The target is a TlpA family protein disulfide reductase from Pseudostreptobacillus hongkongensis: MKKILAVFTMLMFCLSCSSSSYKYINDEQVYNNIITKTKDGIVVYGTTWCPNCKQYIEQLKEIKDDLRGEVDIYLIEFPYAPSDGEFLDYEKETYEFLKKANYPFEIYIDKDGVVFNKFKIQSVPSIGYIKDSKLINNIEPRKFDKEELLKLFGK

The starting design was a minibinder of 66 residues: PEPDIPALARRLTAADRAGDADEMDAVLRRVRGSREYRRRLLRLFMAAGPSDAGLIRVMVFWKQTQ

The site had two neighboring parts. The binder's fourth helix lay across a largely aromatic patch formed by the target's Trp49, Phe78, Tyr80, Phe87 and Phe116. Its third helix met a more polar stretch, the target's Asp84, Gly85 and Glu86. All the structures here, and the outcomes judged from their interfaces, were computed rather than measured.

The first design, M46Q+K63Q, was predicted to leave the stability of the complex about the same. The binder's Gln46 still rested on the target's Pro82, as methionine had, and added a hydrogen bond to the backbone of Gly85. Binder Gln63 took over lysine's packing and hydrogen bond with target Tyr80. With so much preserved, the added bond brought no clear benefit, and the starting design remained the running best.

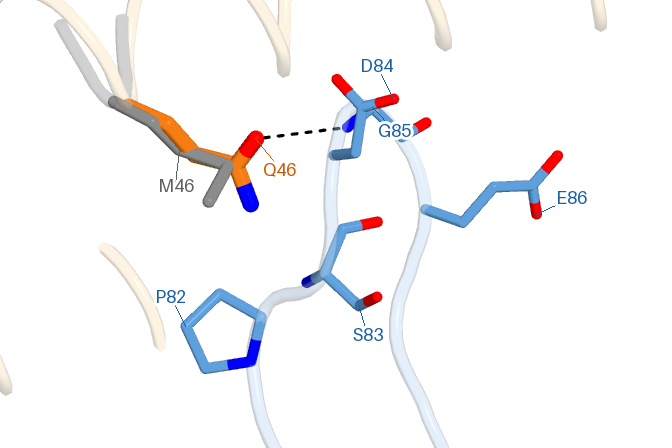
M46Q beside target Pro82, Gly85 and Glu86, with the old side chain in gray, the new one in orange and target residues in blue. In every panel, a dashed line is a polar contact in that particular model; only those that persist from model to model count as bonds in the text.

L42F+M59Y+Q64E was predicted to destabilize the complex. The binder's Phe42 reached beyond leucine's partners to the target's Pro82 and Phe87, and its Glu64 kept a hydrogen bond to target Asn117. Binder Tyr59, however, gave up methionine's contacts with target Trp49, Ala81 and Pro82, and the salt bridge from binder Arg43 to target Asp84 disappeared. The bulkier rings may have shifted how the helices sat.

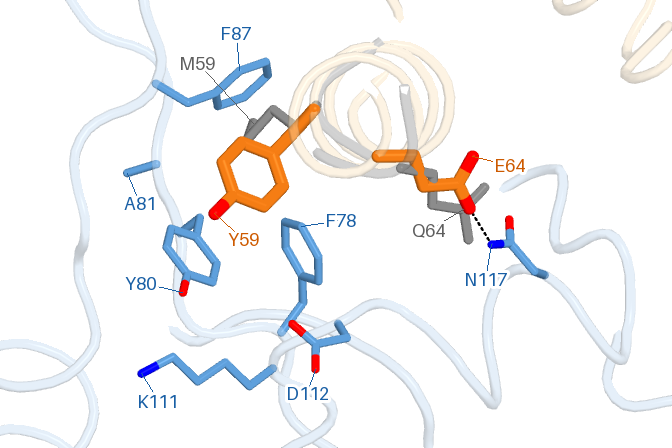
M59Y and Q64E, with target Phe78, Tyr80, Phe87 and Asn117.

With R39Y+A53N+I56W, the prediction was a strongly destabilized complex. The binder could no longer be placed reliably, so only the old contacts offer clues. Its Ile56 had nestled among the target's Thr47, Trp49, Phe78, Phe116 and Val124, where tryptophan may be too large. Tyrosine also lacked the charge that paired binder Arg39 with target Glu86, and asparagine added bulk beside target Ser123.

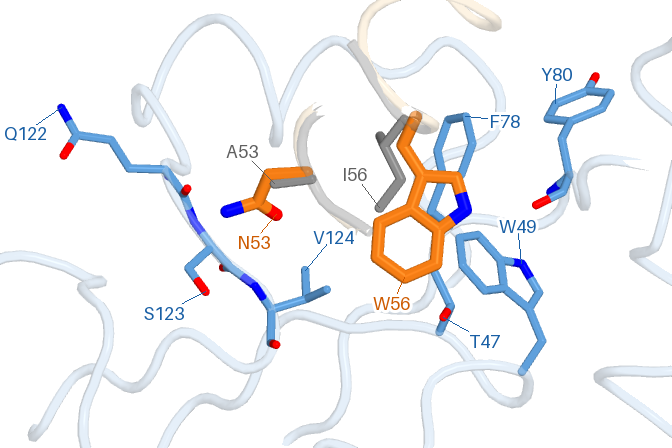
I56W and A53N laid onto the earlier design's pose, near target Trp49, Phe78, Ser123 and Val124.

R43N+D52A+R57L was also predicted to destabilize the complex greatly, and its binding position was uncertain. Previously, binder Arg43 had paired with target Asp84, binder Asp52 had leaned on target Trp49 and Cys50, and binder Arg57 had hydrogen-bonded to the backbone of target Ile121. Losing any of these charged side chains could have mattered.

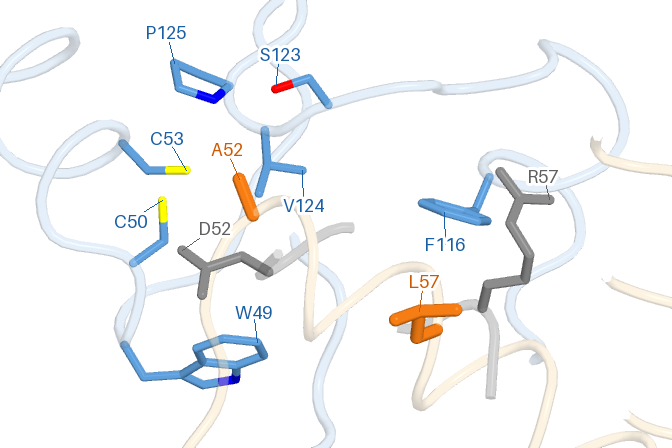
D52A and R57L overlaid on the earlier pose, with target Trp49, Cys50 and Phe116.

D25Y+R38W+M59K was predicted to stabilize the complex by a large margin. The binder's Lys59 retained methionine's contacts with the target's Phe78, Tyr80 and Phe87 but let go of Trp49, Ala81 and Pro82. Lysine can suit aromatic surroundings, since its chain is greasy and its charged tip is attracted to ring faces. Elsewhere, binder Met46 spread onto target Gly85, Glu86 and Phe87, while binder Arg43 lost its salt bridge.

The other swapped binder positions had made no lasting contact before and made little now: Tyr25 grazed target Asn117, and Trp38 had no steady partner. The contacts do not readily explain so large a gain or show which swap supplied it. All three were carried forward in the new running best.

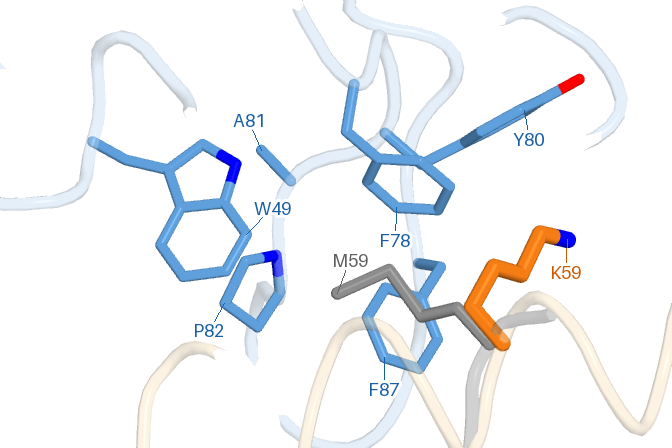
M59K among target Trp49, Phe78, Tyr80 and Phe87.

Adding M46R+K63Q was predicted to stabilize the complex further. The binder's Arg46 stayed on the target's Pro82 and traded Gly85, Glu86 and Phe87 for Ser83, whose backbone it hydrogen-bonded. Binder Gln63 remained against target Tyr80, but the hydrogen bond moved from that residue to the backbone of target Lys111. Binder Trp38 also settled onto target Phe87, and binder Arg39 bonded to the backbone of target Gly85.

These backbone bonds plausibly anchored the helices. K63Q had made no net difference alongside M46Q, which hints at a role for arginine, although the surrounding binder had changed too. Both swaps joined the running best.

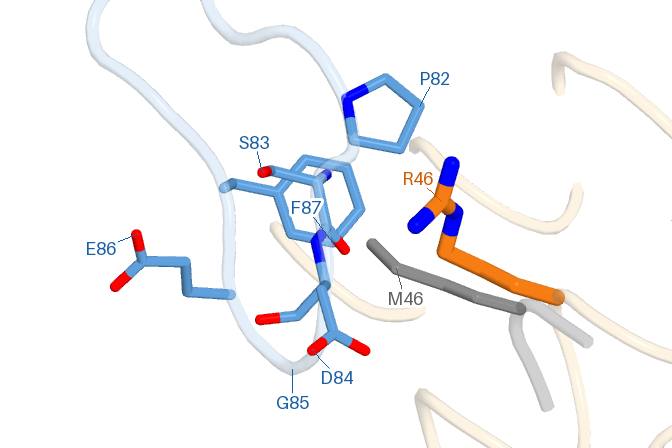
M46R next to target Pro82, Ser83 and Gly85.

Built on that design, L42H+R57V+Q66D was predicted to destabilize the complex severely. No dependable arrangement emerged. The binder's Leu42 had covered target Gly85, Glu86 and Phe87, a job that polar histidine may do poorly, and valine could not replace the hydrogen bond from binder Arg57 to target Ile121. Binder Gln66, in a loop without a steady partner, seems a less likely cause.

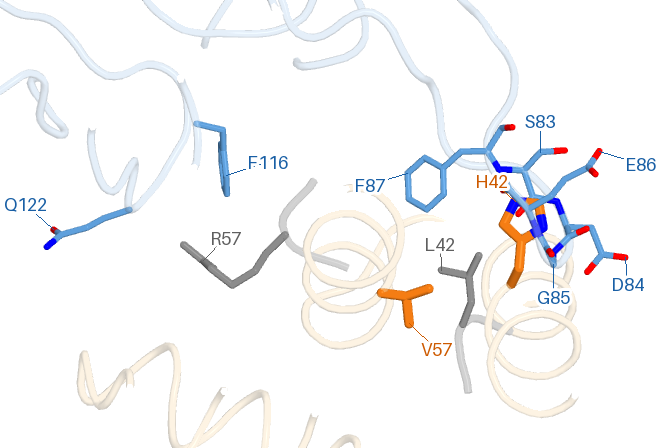
L42H and R57V placed on the earlier pose, with target Gly85, Glu86, Phe87 and Phe116.

A large destabilization was predicted for R46N+L55R+I56V, which left the binder's placement unresolved. Arginine put a charge where binder Leu55 had fitted against target Trp49, Pro82 and Phe87, while valine trimmed the well-surrounded binder Ile56. Asparagine may also have been too short to reach target Ser83 as binder Arg46 had.

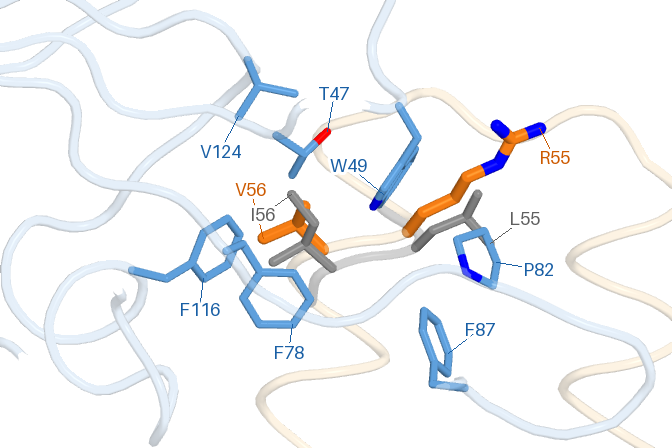
I56V and L55R on the earlier pose, among target Trp49, Phe78, Pro82 and Phe87.

D52E+Q64R was predicted to destabilize the complex sharply, with no trustworthy structure to inspect. Glutamate kept the charge of binder Asp52 but lengthened it, possibly crowding target Trp49 and Cys50. Binder Gln64 had hydrogen-bonded to target Asp112 through that residue's backbone, so introducing an opposite charge did not guarantee a salt bridge.

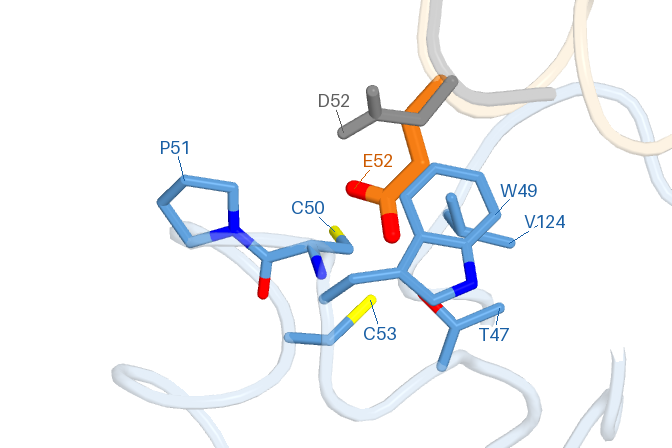
D52E superimposed on the earlier pose, beside target Trp49, Cys50 and Pro51.

For R43K+R57I, the computed result was again a heavily destabilized complex of uncertain geometry. Lysine preserved the charge that binder Arg43 offered target Asp84, though not its forked, flat tip. Isoleucine might still have touched target Phe116 as binder Arg57 did, but its side chain could not bond to the backbone of target Ile121.

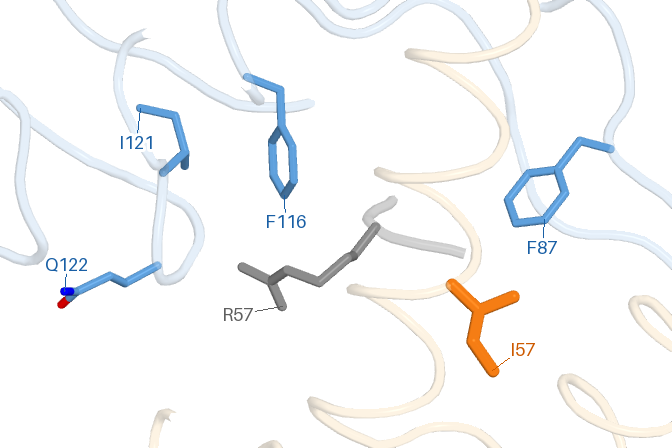
R57I set onto the earlier pose, near target Phe116, Ile121 and Gln122.

D52V+K59M was predicted to destabilize the complex substantially. Restoring the binder's Met59 recovered contacts with target Trp49, Ala81 and Pro82, while binder Val52 kept target Trp49 and exchanged Cys50 for Val124. Meanwhile, binder Arg39 lost its hydrogen bond to target Gly85, and binder Leu55 slipped off target Phe87. Broader hydrophobic contact at position 59 was evidently not enough. The result fits a preference for lysine there, but removing aspartate could explain it equally well.

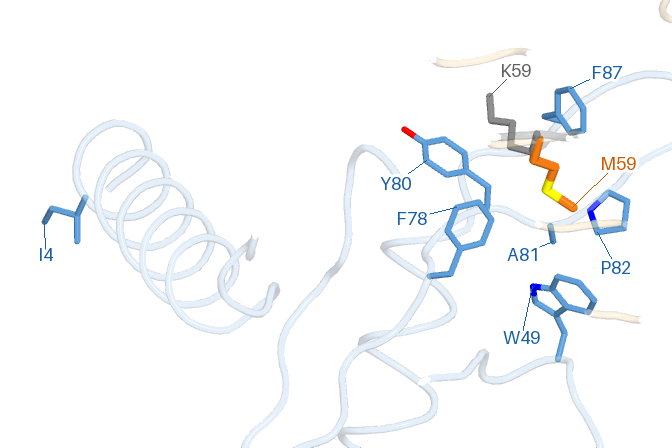
K59M with target Trp49, Phe78, Tyr80, Ala81 and Pro82.

The swaps R43D+V60R were predicted to destabilize the complex greatly, and the binder found no convincing seat. Aspartate in place of binder Arg43 would face the like charge of target Asp84. Binder Val60 had sat against target Phe78 and Gly113, where a long, charged arginine may not fit.

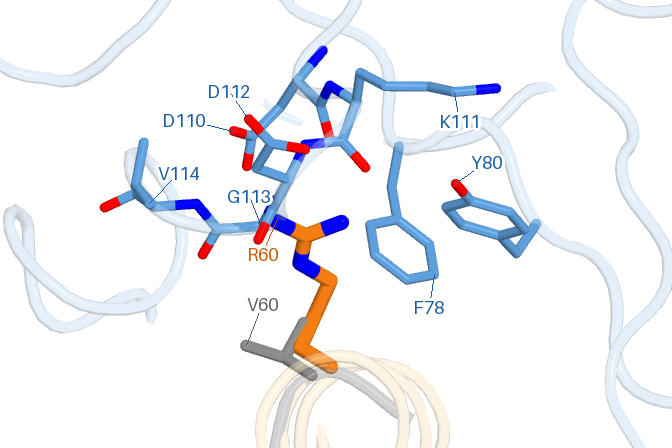
V60R mapped onto the earlier pose, facing target Phe78, Tyr80 and Gly113.

R43N+I56H brought another large predicted destabilization, without a reliable bound structure. Neutral asparagine could not maintain the salt bridge to target Asp84. Histidine placed a flat, polar ring where binder Ile56 had met target Trp49, Phe78 and Phe116, and such oily surroundings probably offer its nitrogens few partners.

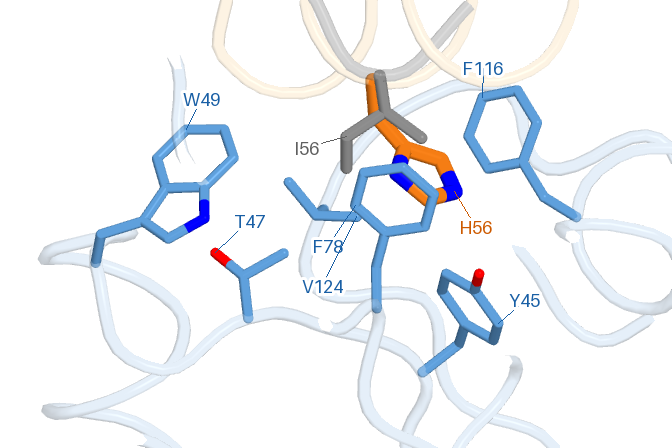
I56H laid over the earlier pose, amid target Thr47, Trp49, Phe78 and Phe116.

R39N+R43S+L55H was predicted to leave the complex far less stable, its arrangement in doubt. Short, neutral side chains replaced the binder arginines that had paired with target Glu86 and Asp84. Histidine also made binder position 55 more polar beside target Trp49 and Phe87, so both parts of the site may have suffered.

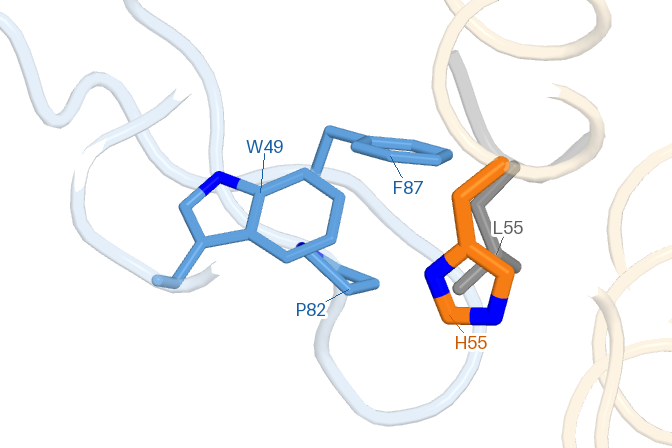
L55H on the earlier pose, with target Trp49, Pro82 and Phe87.

Strong destabilization was likewise predicted for R39I+R46L+I56M, which could not be positioned with confidence. The hydrophobic replacements for binder Arg39 and Arg46 could supply neither the salt bridge to target Glu86 nor the bonds to the backbone of target Gly85 and Ser83. Methionine kept binder position 56 greasy but lacked isoleucine's branched shape.

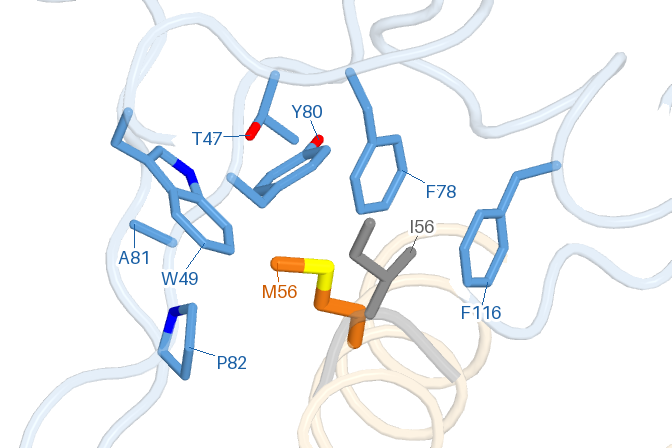
I56M near target Thr47, Trp49, Phe78 and Phe116.

R39Q+A53T+Q63N was predicted to destabilize the complex markedly. The binder's Thr53 extended alanine's contact with the target's Ser123 to Phe116, Ile121 and Gln122, adding a hydrogen bond to the Gln122 backbone. But binder Gln39 only brushed target Glu86, and the shorter binder Asn63 scarcely reached target Tyr80 and Lys111. The lost salt bridge and hydrogen bonds may have outweighed anything threonine offered.

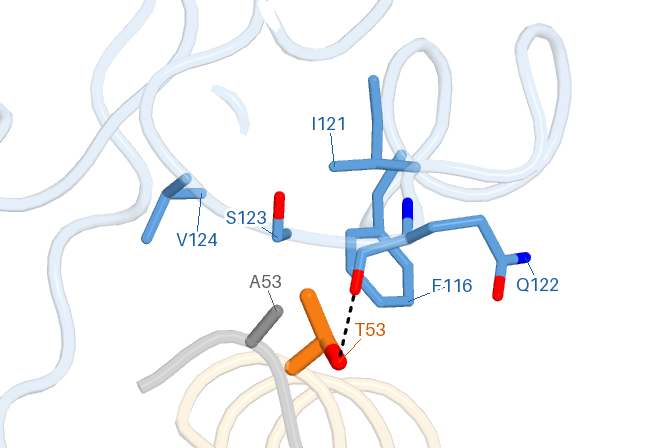
A53T beside target Phe116, Ile121, Gln122 and Ser123.

W38F+D52Y gave a complex predicted to be much less stable, with no settled binding position. Phenylalanine shrank the ring that binder Trp38 had laid on target Glu86 and Phe87, and tyrosine added bulk beside target Trp49 and Cys50. Alanine, glutamate, valine and tyrosine had now all accompanied large setbacks at binder position 52, suggesting that both aspartate's size and its charge matter.

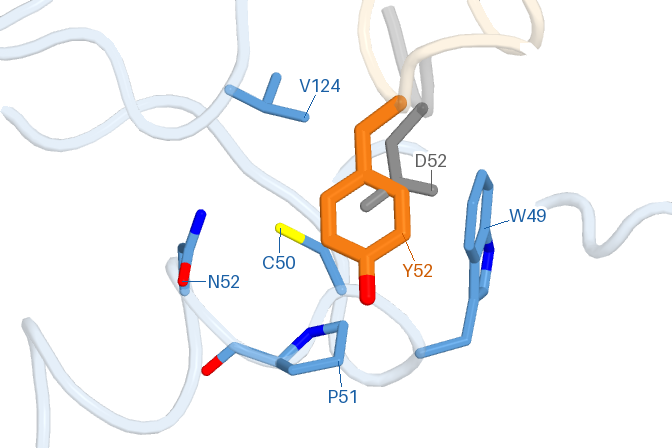
D52Y overlaid on the earlier pose, next to target Trp49, Cys50 and Pro51.

Combining W38F+R43A was predicted to destabilize the complex severely. The binder's Phe38 made only glancing contact with target Phe87, and its Ala43 hardly met target Gly85 and could not pair with Asp84. Binder Arg39 and Gln64 also lost their hydrogen bonds to the target backbone, so the smaller side chains seem to have loosened the interface beyond their own positions.

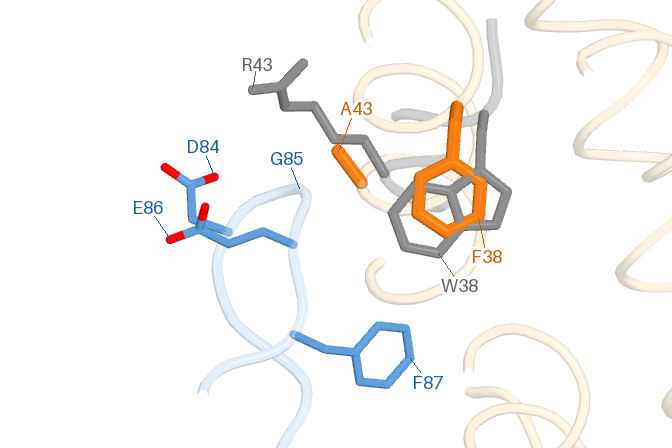
W38F and R43A along target Asp84, Gly85, Glu86 and Phe87.

R57Y+Q66A was predicted to destabilize the complex greatly and yielded no credible placement. Since binder Gln66 had no lasting contact, suspicion falls on the loss of binder Arg57. Tyrosine might seem a natural neighbor for target Phe116, but arginine could lie along that ring while reaching the backbone of target Ile121. Tyrosine, like leucine, valine and isoleucine before it, probably could not do both.

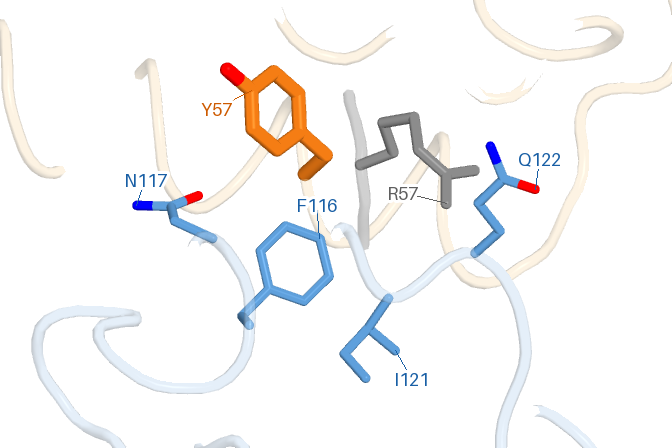
R57Y with target Phe116, Asn117, Ile121 and Gln122.

The best design overall was the sixth, carrying D25Y+R38W+M46R+M59K+K63Q and predicted to form a far more stable complex than the start. Its sequence was: PEPDIPALARRLTAADRAGDADEMYAVLRRVRGSREYWRRLLRLFRAAGPSDAGLIRVKVFWQQTQ

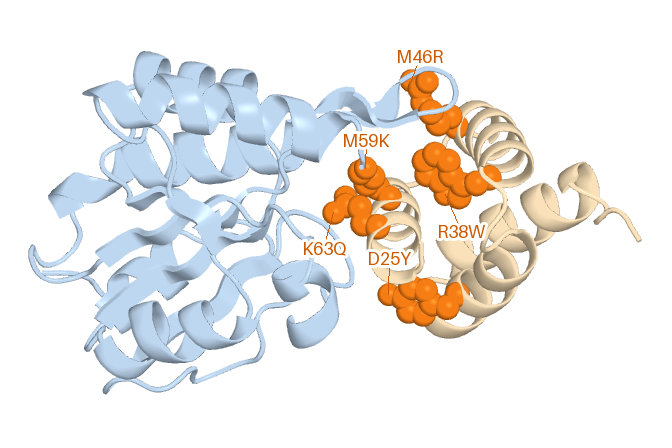
The whole final complex, with the target in pale blue, the binder in pale orange and side chains that differ from the start as orange spheres.

Against this target, the predictions favor aliphatic side chains on the aromatic patch: the binder's Leu55, Ile56 and Val60, with Leu42 alongside. They favor flanking these with a short Asp52 against target Trp49 and Cys50, Lys59 among target Phe78, Tyr80 and Phe87, and a broad Trp38 over target Glu86 and Phe87. Along the acidic stretch, they favor binder Arg39 and Arg43, paired with target Glu86 and Asp84 respectively. Long hydrogen-bonding side chains complete the interface, with the binder's Arg46, Arg57, Gln63 and Gln64 reaching the target backbone at Ser83, Ile121, Lys111 and Asp112, in that order.

Every design changed several residues, so each of these preferences is an inference. Taken together, the predictions argue against reshaping binder Ile56 or Asp52, putting polar or charged groups at binder positions 55 and 60, and giving up the arginines' salt bridges and backbone bonds, even in exchange for more packing elsewhere.